A phenylalanine on one of the target's helices lies among other nonpolar side chains, with a few charged residues around them. This is the site addressed here, on a bacterial DUF433 domain-containing protein, and the binder is a helical miniprotein of 84 residues.

Target sequence: MDWKKYIHSDPEILMGKPVVKGTRLAVDFLVGLFAAGWTEQQVLDNYPSLTTESLRAVFAYVAECMRDESLFVVPA

Starting binder sequence: SKEKREKIEKIKEAAANFAENGMTAEAMEDAVKAIEKVVDDDDPELVAIIAAYKEKFKKVENDEGQPIYEFFMMVFELIKILRQ

Predicted starting complex, target first:
């Protein structure tokens, strides 16, 4: 439920796609890394602006989108 | 089909409840059990996917974050197959 502290949309950032605050790292991009087999540590090592908390927020946001039937982009 | 769409919605609800319940190990166990009831043994491919991910959960149980990500990967894979 704390995802609102970490995730936001700004029309000027990636056309309003949800991103981790303070970054241009989109939720769908980050989910895609895990789908490709990346571990949490690999993500944190490659994107130092992220934290365990912000990554948990990514998936909390995704789960909220599933419940609300908001647009949910699944990487192809 | 109508039955597959109902399964997708129930799987989505289980994932949302997992997040709402704090993404804890206990919440994950409850969500996995709910998903298992949804897929039953009607579709052996779905059952096999769940079994494979449950083994992954056991391998990473000492890593606080990794089971959460694997749980969502399971959810996405199940939904992908049901949409076919």
């Amino acid at each position: 439920m704390d995802w609102k502290k970490y995730i936001h949309s700004d029309p000027e950032i990636l056309m309003g796609k949800p991103v981790v605050k303070g970054t241009r790292l989109a939720v769908d991009f980050l989910v895609g890394l895990f789908a490709a087999g990346w571990t949490e540590q690999q993500v944190l090592d490659n994107y130092p602006s992220l934290t365990t908390e912000s990554l948990r927020a990514v998936f909390a946001y995704v789960a909220e989108c599933m419940r609300d039937e908001s647009l949910f982009v699944v990487p192809a | 089909s109508k039955e597959k769409r109902e399964k997708i919605e129930k799987i989505k609800e289980a994932a949302a409840n997992f997040a709402e319940n704090g993404m804890t190990a206990e919440a994950m166990e409850d969500a996995v059990k709910a998903i298992e009831k949804v897929v039953d043994d009607d579709d052996p491919e779905l059952v096999a996917i769940i079994a494979a991910y449950k083994e992954k959960f056991k391998k990473v149980e000492n890593d606080e974050g990794q089971p959460i990500y694997e749980f969502f990967m399971m959810v996405f894979e199940l939904i992908k197959i049901l949409r076919q």

All structures here are computed, and the effect of each change is judged from a prediction of the interface, not from measurement. Each mutant is made from the best design so far, called the template, and compared with it.

At the start, the binder's fourth helix lays Tyr69, Phe72, Met73 and Phe76 across a nonpolar patch that includes the target's Phe34, Phe59 and Met66. The first helix and the loop after it run alongside.

What does p.Phe72Gln do in the binder's fourth helix? Predicted affinity is far lower. In the template this ring rests against the target's Phe59 and Ala63, whereas the mutant cannot be docked with confidence. A smaller, polar amide is probably a poor cover for that nonpolar surface.

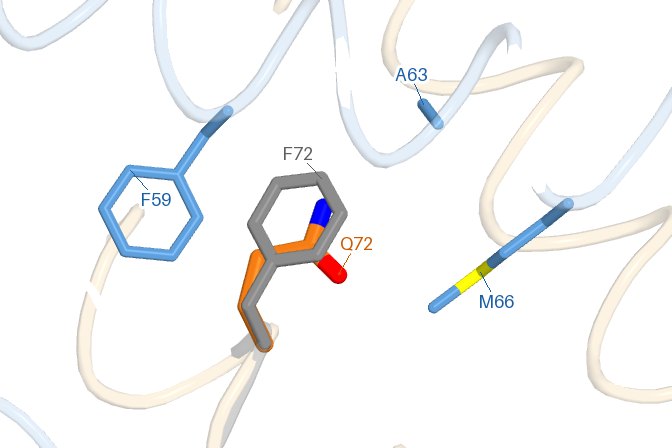
The p.Phe72Gln mutant is overlaid on the template's pose near target Phe59, Ala63 and Met66, with the old side chain gray, the new one orange and target residues blue. In every panel, a dashed line is a polar contact in that particular model; the text follows the consensus of the predictions, so the two can differ.

How does p.Ala15Lys fare in the first helix? It comes out far behind in the prediction. The alanine only grazes the target's Ala63 and Met66, and with lysine the model finds no reliable binding position. A light contact need not mean spare room: a long, charged side chain may simply not fit here.

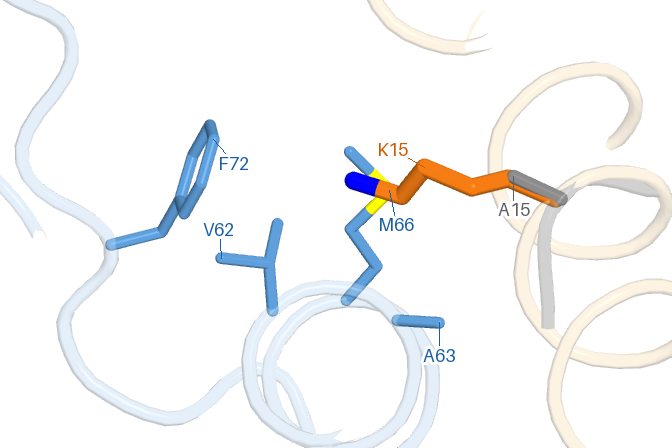
The p.Ala15Lys mutant is overlaid on the template's pose beside target Val62, Ala63, Met66 and Phe72.

What follows from p.Gly65Met, near the start of the fourth helix? Predicted affinity is higher, and this mutant becomes the template. Glycine hardly reaches the target's Glu40 and Arg56, while methionine settles against both and against Phe34, Leu55 and Phe59. It appears to fill a largely nonpolar recess that glycine leaves empty.

Other contacts adjust too. Binder Asp63 now meets target Thr39 and bonds to the backbone of Glu40, as binder Gln66 did before, and binder Glu64 moves near the like charge of Glu40. Binder Ala16 and Glu20 let go of target Arg67.

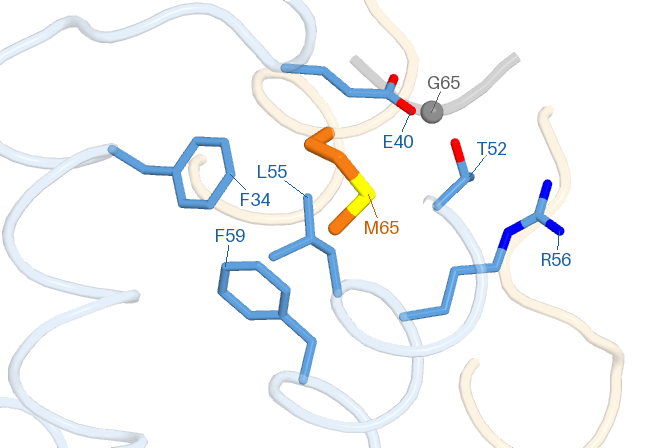
The p.Gly65Met change is shown with target Phe34, Glu40, Thr52, Leu55, Arg56 and Phe59.

Where does p.Lys12Leu leave the design? It underperforms in silico. The lysine lies against the target's Met66 and forms a salt bridge with its Glu69. Leucine keeps the first contact and adds target Arg67, which binder Ala16 also touches, but it cannot pair with an acid. The position seems to suit a side chain with a hydrocarbon stem and a positive tip.

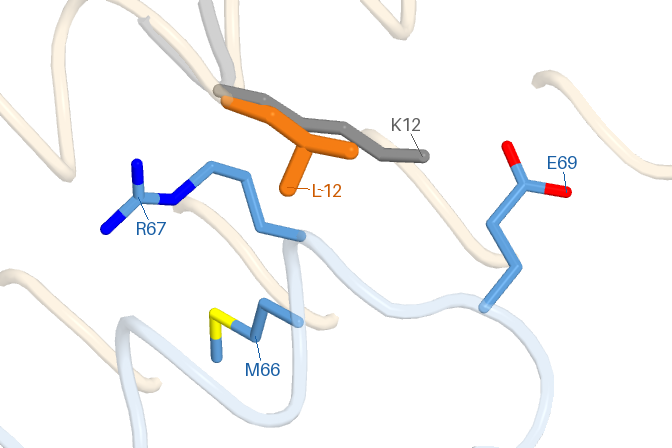
The p.Lys12Leu change is shown with target Met66, Arg67 and Glu69.

What comes of reversing a charge with p.Glu20Arg? The result is a predicted loss. The glutamate only brushes the target's Met1 and Arg67, but arginine brings a positive charge close to Arg67. Repulsion is the likely cost, and new contacts from binder Ala16 to target Arg67 and binder Gln66 to target Gly37 do not offset it.

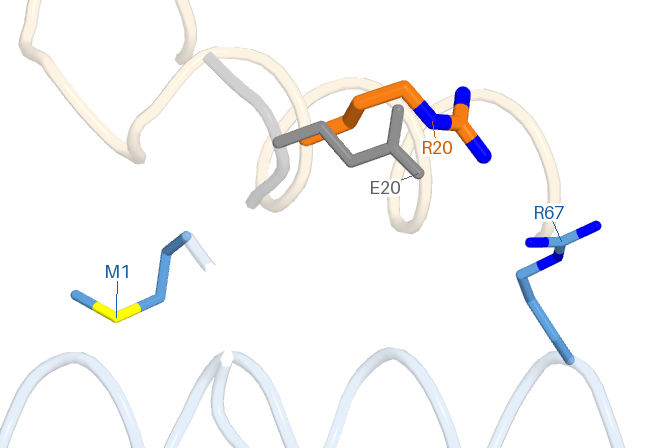
The p.Glu20Arg change is shown with target Met1 and Arg67.

How does p.Tyr69Met compare with the template? Predicted affinity is much lower. The tyrosine spans the target's Val31, Phe34, Ala35 and Phe59, while methionine reaches only the two phenylalanines. Binder Asp63 also loses its hold on target Thr39 and Glu40. Some contacts form elsewhere, including a salt bridge from binder Glu20 to target Arg67, but a slim chain apparently cannot replace the broad ring.

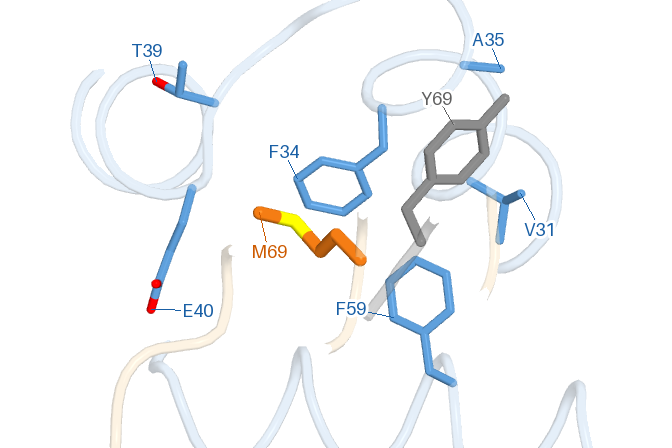
The p.Tyr69Met change is shown with target Val31, Phe34, Ala35, Thr39, Glu40 and Phe59.

What is the effect of p.Ala15Glu? This mutant underperforms badly in silico. The alanine's faint contact with target Ala63 and Met66 gives way to a complex too uncertain to interpret. Since lysine and glutamate fare alike, the sign of the charge is probably not the issue. Bulk, or the burial of any charge, would explain both.

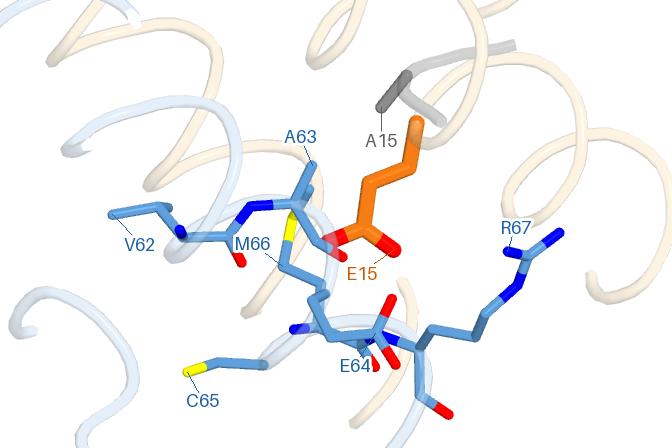
The p.Ala15Glu mutant is overlaid on the template's pose beside target Val62, Ala63, Glu64, Cys65, Met66 and Arg67.

What happens with p.Met23Leu, in the loop after the first helix? It comes out ahead in the prediction and is carried forward as the template. Methionine lies against the target's Phe59 and Ala60, whereas leucine leans on Arg56. A hydrogen bond also appears between the backbones of binder Ala19 and target Met1. The shorter side chain may let this part of the binder sit more snugly.

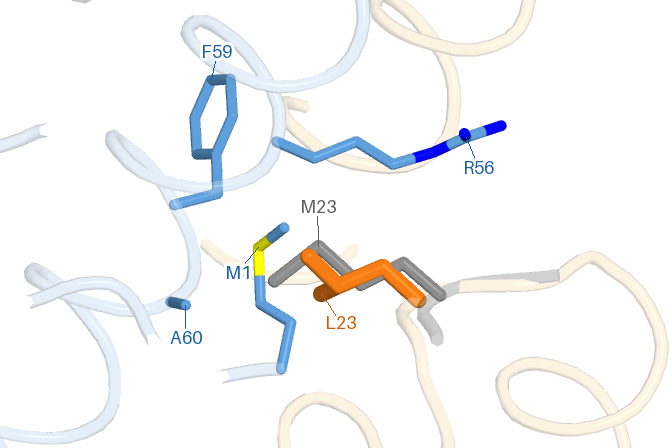
The p.Met23Leu change is shown with target Met1, Arg56, Phe59 and Ala60.

What does p.Arg83Ser do at the end of the fourth helix? Predicted affinity is about the same, so the template stays. Serine gives up the arginine's salt bridge with target Glu69 and finds no lasting partner, while binder Ala16 gains a contact with target Arg67. An ion pair at the rim may be worth little, because water competes for both charges.

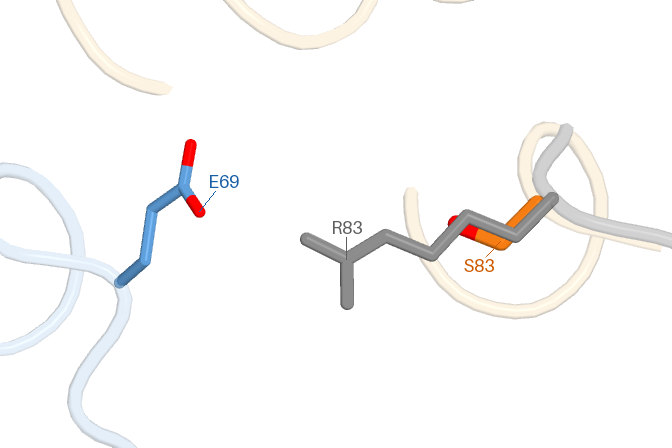
The p.Arg83Ser change is shown with target Glu69.

How does the design respond to p.Glu13Asp? The mutant comes out level in the prediction and is not kept. Neither acid touches the target consistently, although neighboring binder Lys12 gains a hydrogen bond to the backbone of target Met66. Shortening a side chain that has no partner, while keeping its charge, seems to matter little.

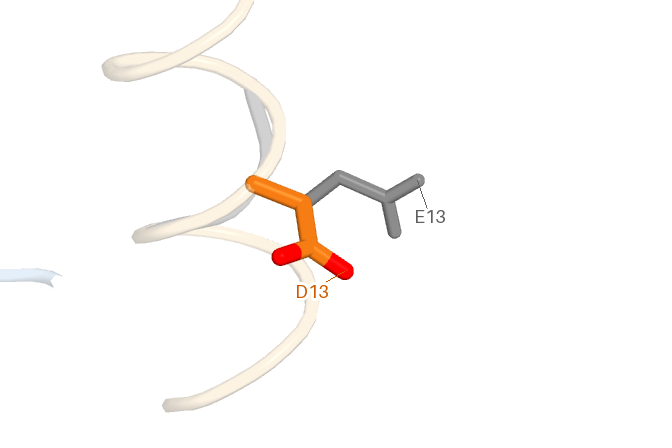
The p.Glu13Asp change is shown, with no target residue close enough to draw.

What does p.Ile68Tyr bring to the fourth helix? It brings a large predicted loss. Isoleucine sits against the target's Phe59, and the tyrosine mutant yields no trustworthy arrangement of the two proteins. The longer, rigid ring may crowd this spot, even though tyrosine serves well at the very next binder position.

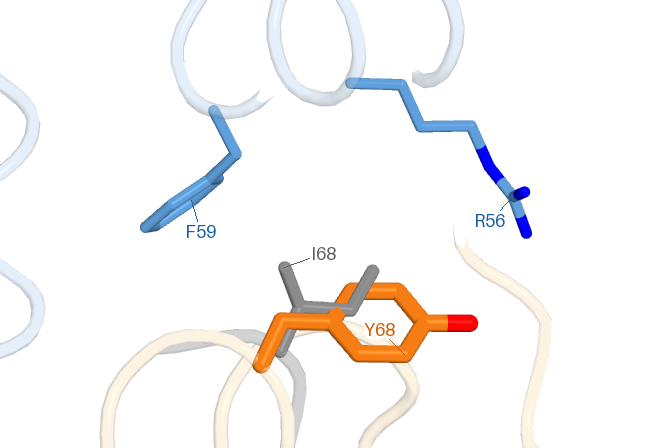
The p.Ile68Tyr mutant is overlaid on the template's pose beside target Arg56 and Phe59.

How does p.Met65Lys perform? Predicted affinity is lower. Methionine occupies the recess formed by target Phe34, Glu40, Leu55, Arg56 and Phe59, but lysine makes no stable contact, and the binder moves to a different position. Its Ala19 and Asp63 lose their hydrogen bonds, while its Glu13, Ala16 and Asn17 engage target Arg67. Lysine is about as long as methionine, so its charge is the likely reason it stays out.

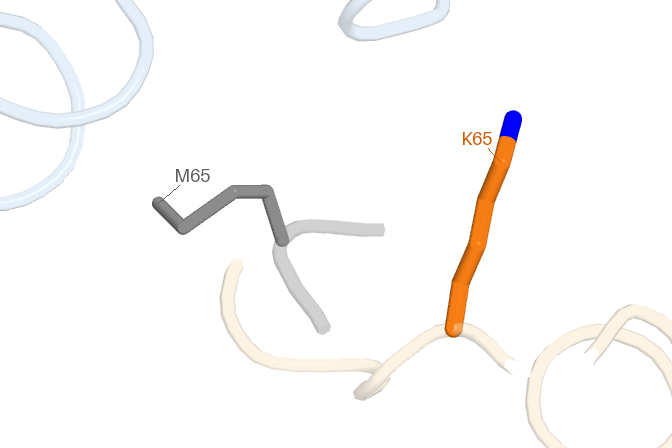
The p.Met65Lys change is shown with the old binder overlaid on the new pose and no target residue near enough to draw.

And what of p.Met65Leu? It comes out behind in the prediction. Leucine keeps the methionine's contacts with target Phe34, Glu40, Leu55 and Arg56 but misses Phe59, and binder Lys12 slips off target Met66. Taken with glycine and lysine, this suggests that the recess calls for a side chain that is uncharged, long and flexible.

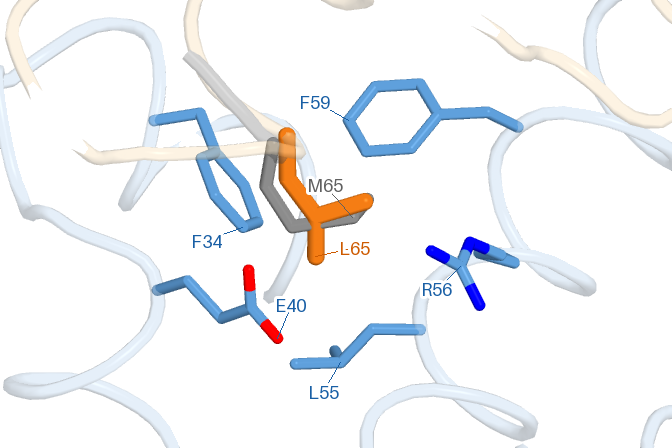
The p.Met65Leu change is shown with target Phe34, Glu40, Leu55, Arg56 and Phe59.

What results from p.Asp63Asn, in the loop before the fourth helix? Predicted affinity drops sharply. The aspartate touches target Thr39 and Glu40 and hydrogen-bonds to the backbone of Glu40, despite their like charges. Asparagine retains only the Thr39 contact, and binder Gln66 loses its hydrogen bonds to the backbones of target Phe34 and Trp38. A carboxylate is a strong acceptor for a backbone NH, and this small network seems to be worth more than relief from repulsion.

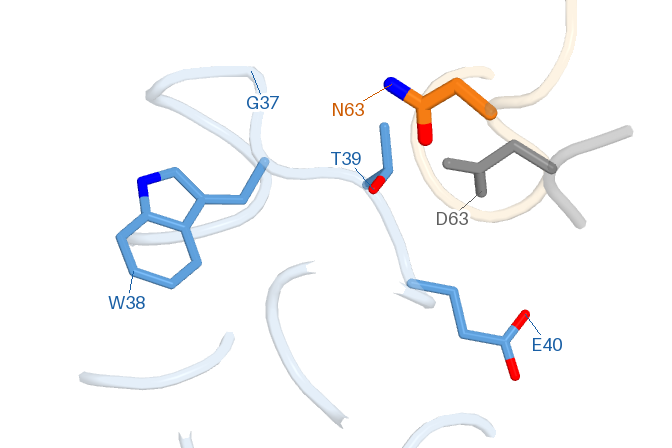
The p.Asp63Asn change is shown with target Gly37, Trp38, Thr39 and Glu40.

How does p.Leu23Ile measure up? It underperforms the template in silico. Isoleucine keeps the leucine's contact with target Arg56 and adds Phe59 and Ala60, so the contacts alone do not explain the loss. Methionine also touches those two residues and also trails leucine, which hints that the fit within the binder's loop matters more than how much of the target is reached.

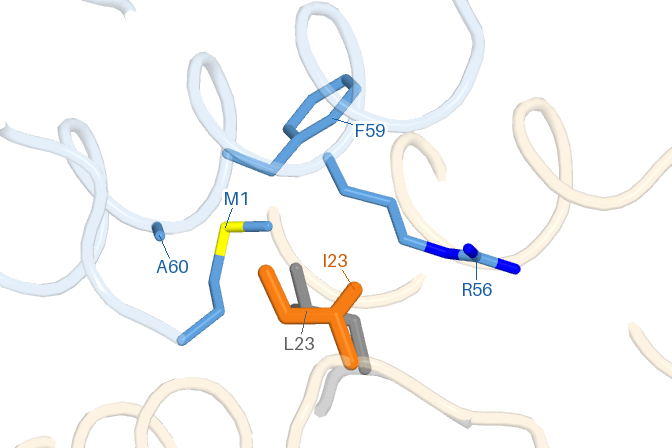
The p.Leu23Ile change is shown with target Met1, Arg56, Phe59 and Ala60.

What does p.Phe57Ile do in the third helix? It gives a predicted gain and becomes the template. Neither side chain has a persistent contact with the target, but binder Leu23 now reaches target Met1 and Phe59. Any benefit is presumably indirect, perhaps through the way the binder's helices settle against one another.

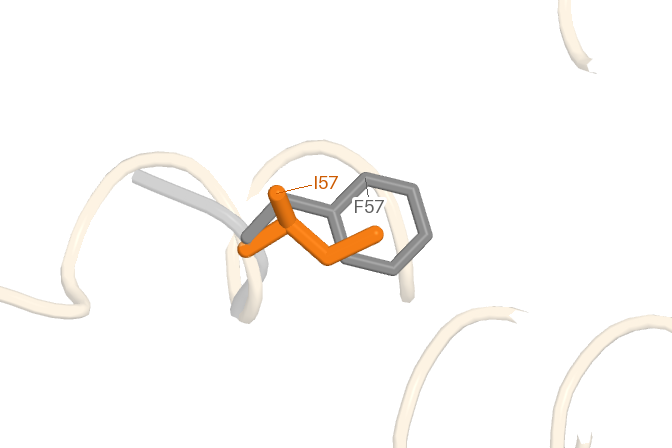
The p.Phe57Ile change is shown, with no target residue within drawing range.

How does p.Lys12Leu fare on this template? Predicted affinity is again lower. Here the lysine touches target Met66, hydrogen-bonds to its backbone and pairs with target Glu69, while leucine retains only the nonpolar contact with Met66. The contacts from binder Gln66 to target Gly37 and binder Phe76 to target Val62 also disappear. The same result on two templates supports a role for the charged tip.

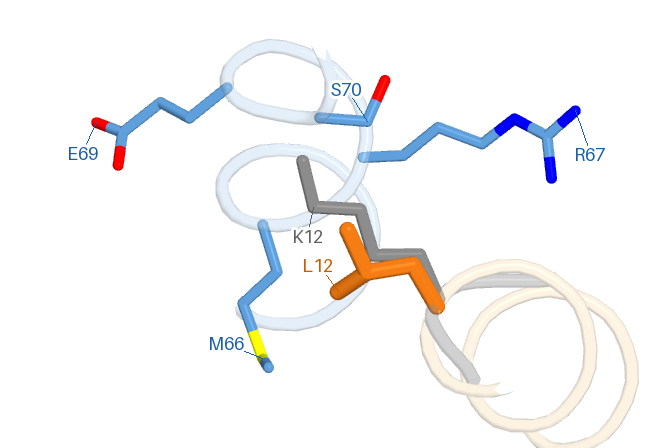
The p.Lys12Leu change is shown with target Met66, Arg67, Glu69 and Ser70.

What is the consequence of p.Lys2Pro? Predicted affinity is essentially unchanged, and the template is retained. Neither residue engages the target, though binder Glu9 no longer sits near the like charge of target Glu69. Proline is often tolerated in the first turn of a helix, which may be why it costs nothing evident.

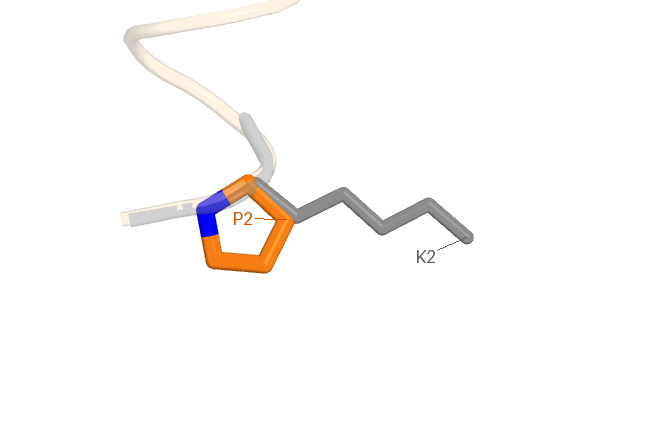
The p.Lys2Pro change is shown, with no target residue near enough to draw.

Where does p.Gly22Gln stand? It ties with the template in silico and is not adopted. This loop glycine barely reaches the target's Met1 and Arg56, and glutamine makes a fuller contact with Met1. Extra contact with a chain end, which is often mobile, appears to add little.

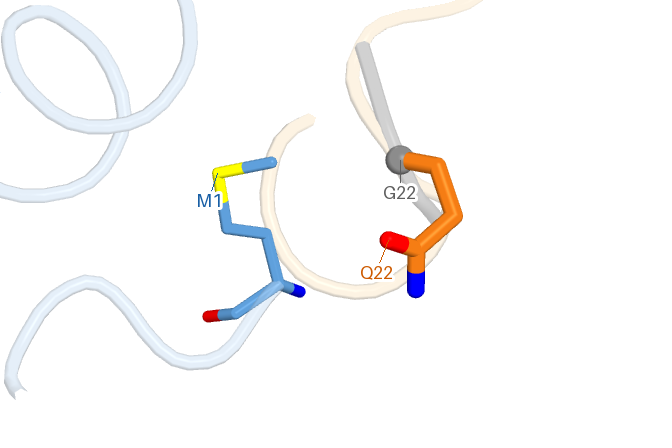
The p.Gly22Gln change is shown with target Met1.

The best design overall is p.Met23Leu/p.Phe57Ile/p.Gly65Met. It comes out far ahead of the starting binder in the prediction, and its interface is modelled with confidence.

Final binder sequence: SKEKREKIEKIKEAAANFAENGLTAEAMEDAVKAIEKVVDDDDPELVAIIAAYKEKIKKVENDEMQPIYEFFMMVFELIKILRQ

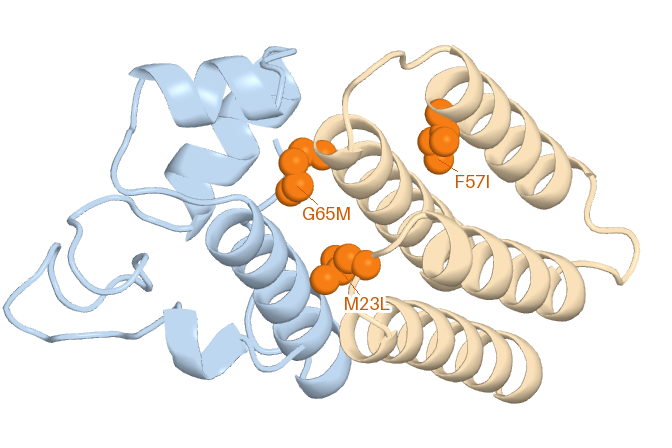
The whole final complex is shown with the target pale blue, the binder pale orange and the side chains that differ from the start as orange spheres.

For this target, the predictions favor a binder whose fourth helix covers the nonpolar surface around target Phe34 and Phe59 with closely fitted side chains. That means a long, flexible methionine at binder position 65, a compact isoleucine at 68 and aromatic rings at 69 and 72. Binder Val75 and Phe76 extend the cover over target Met66, though neither is tested by a change.

Around that patch, the predictions favor binder Asp63 and Gln66 bonding to the target's backbone between Phe34 and Glu40, and binder Lys12 reaching across target Met66 to Glu69. They also prefer a small alanine at binder position 15, leucine at 23 and, away from the interface, isoleucine at 57. Binder positions 2, 13, 22 and 83 tolerate the changes tried.

The predictions count against long, charged side chains at binder position 15, a positive charge at 20 next to target Arg67, and lysine or a shorter side chain at 65. They likewise disfavor a bulky ring at 68, giving up the rings at 69 and 72, and removing the charge from binder Lys12 or Asp63.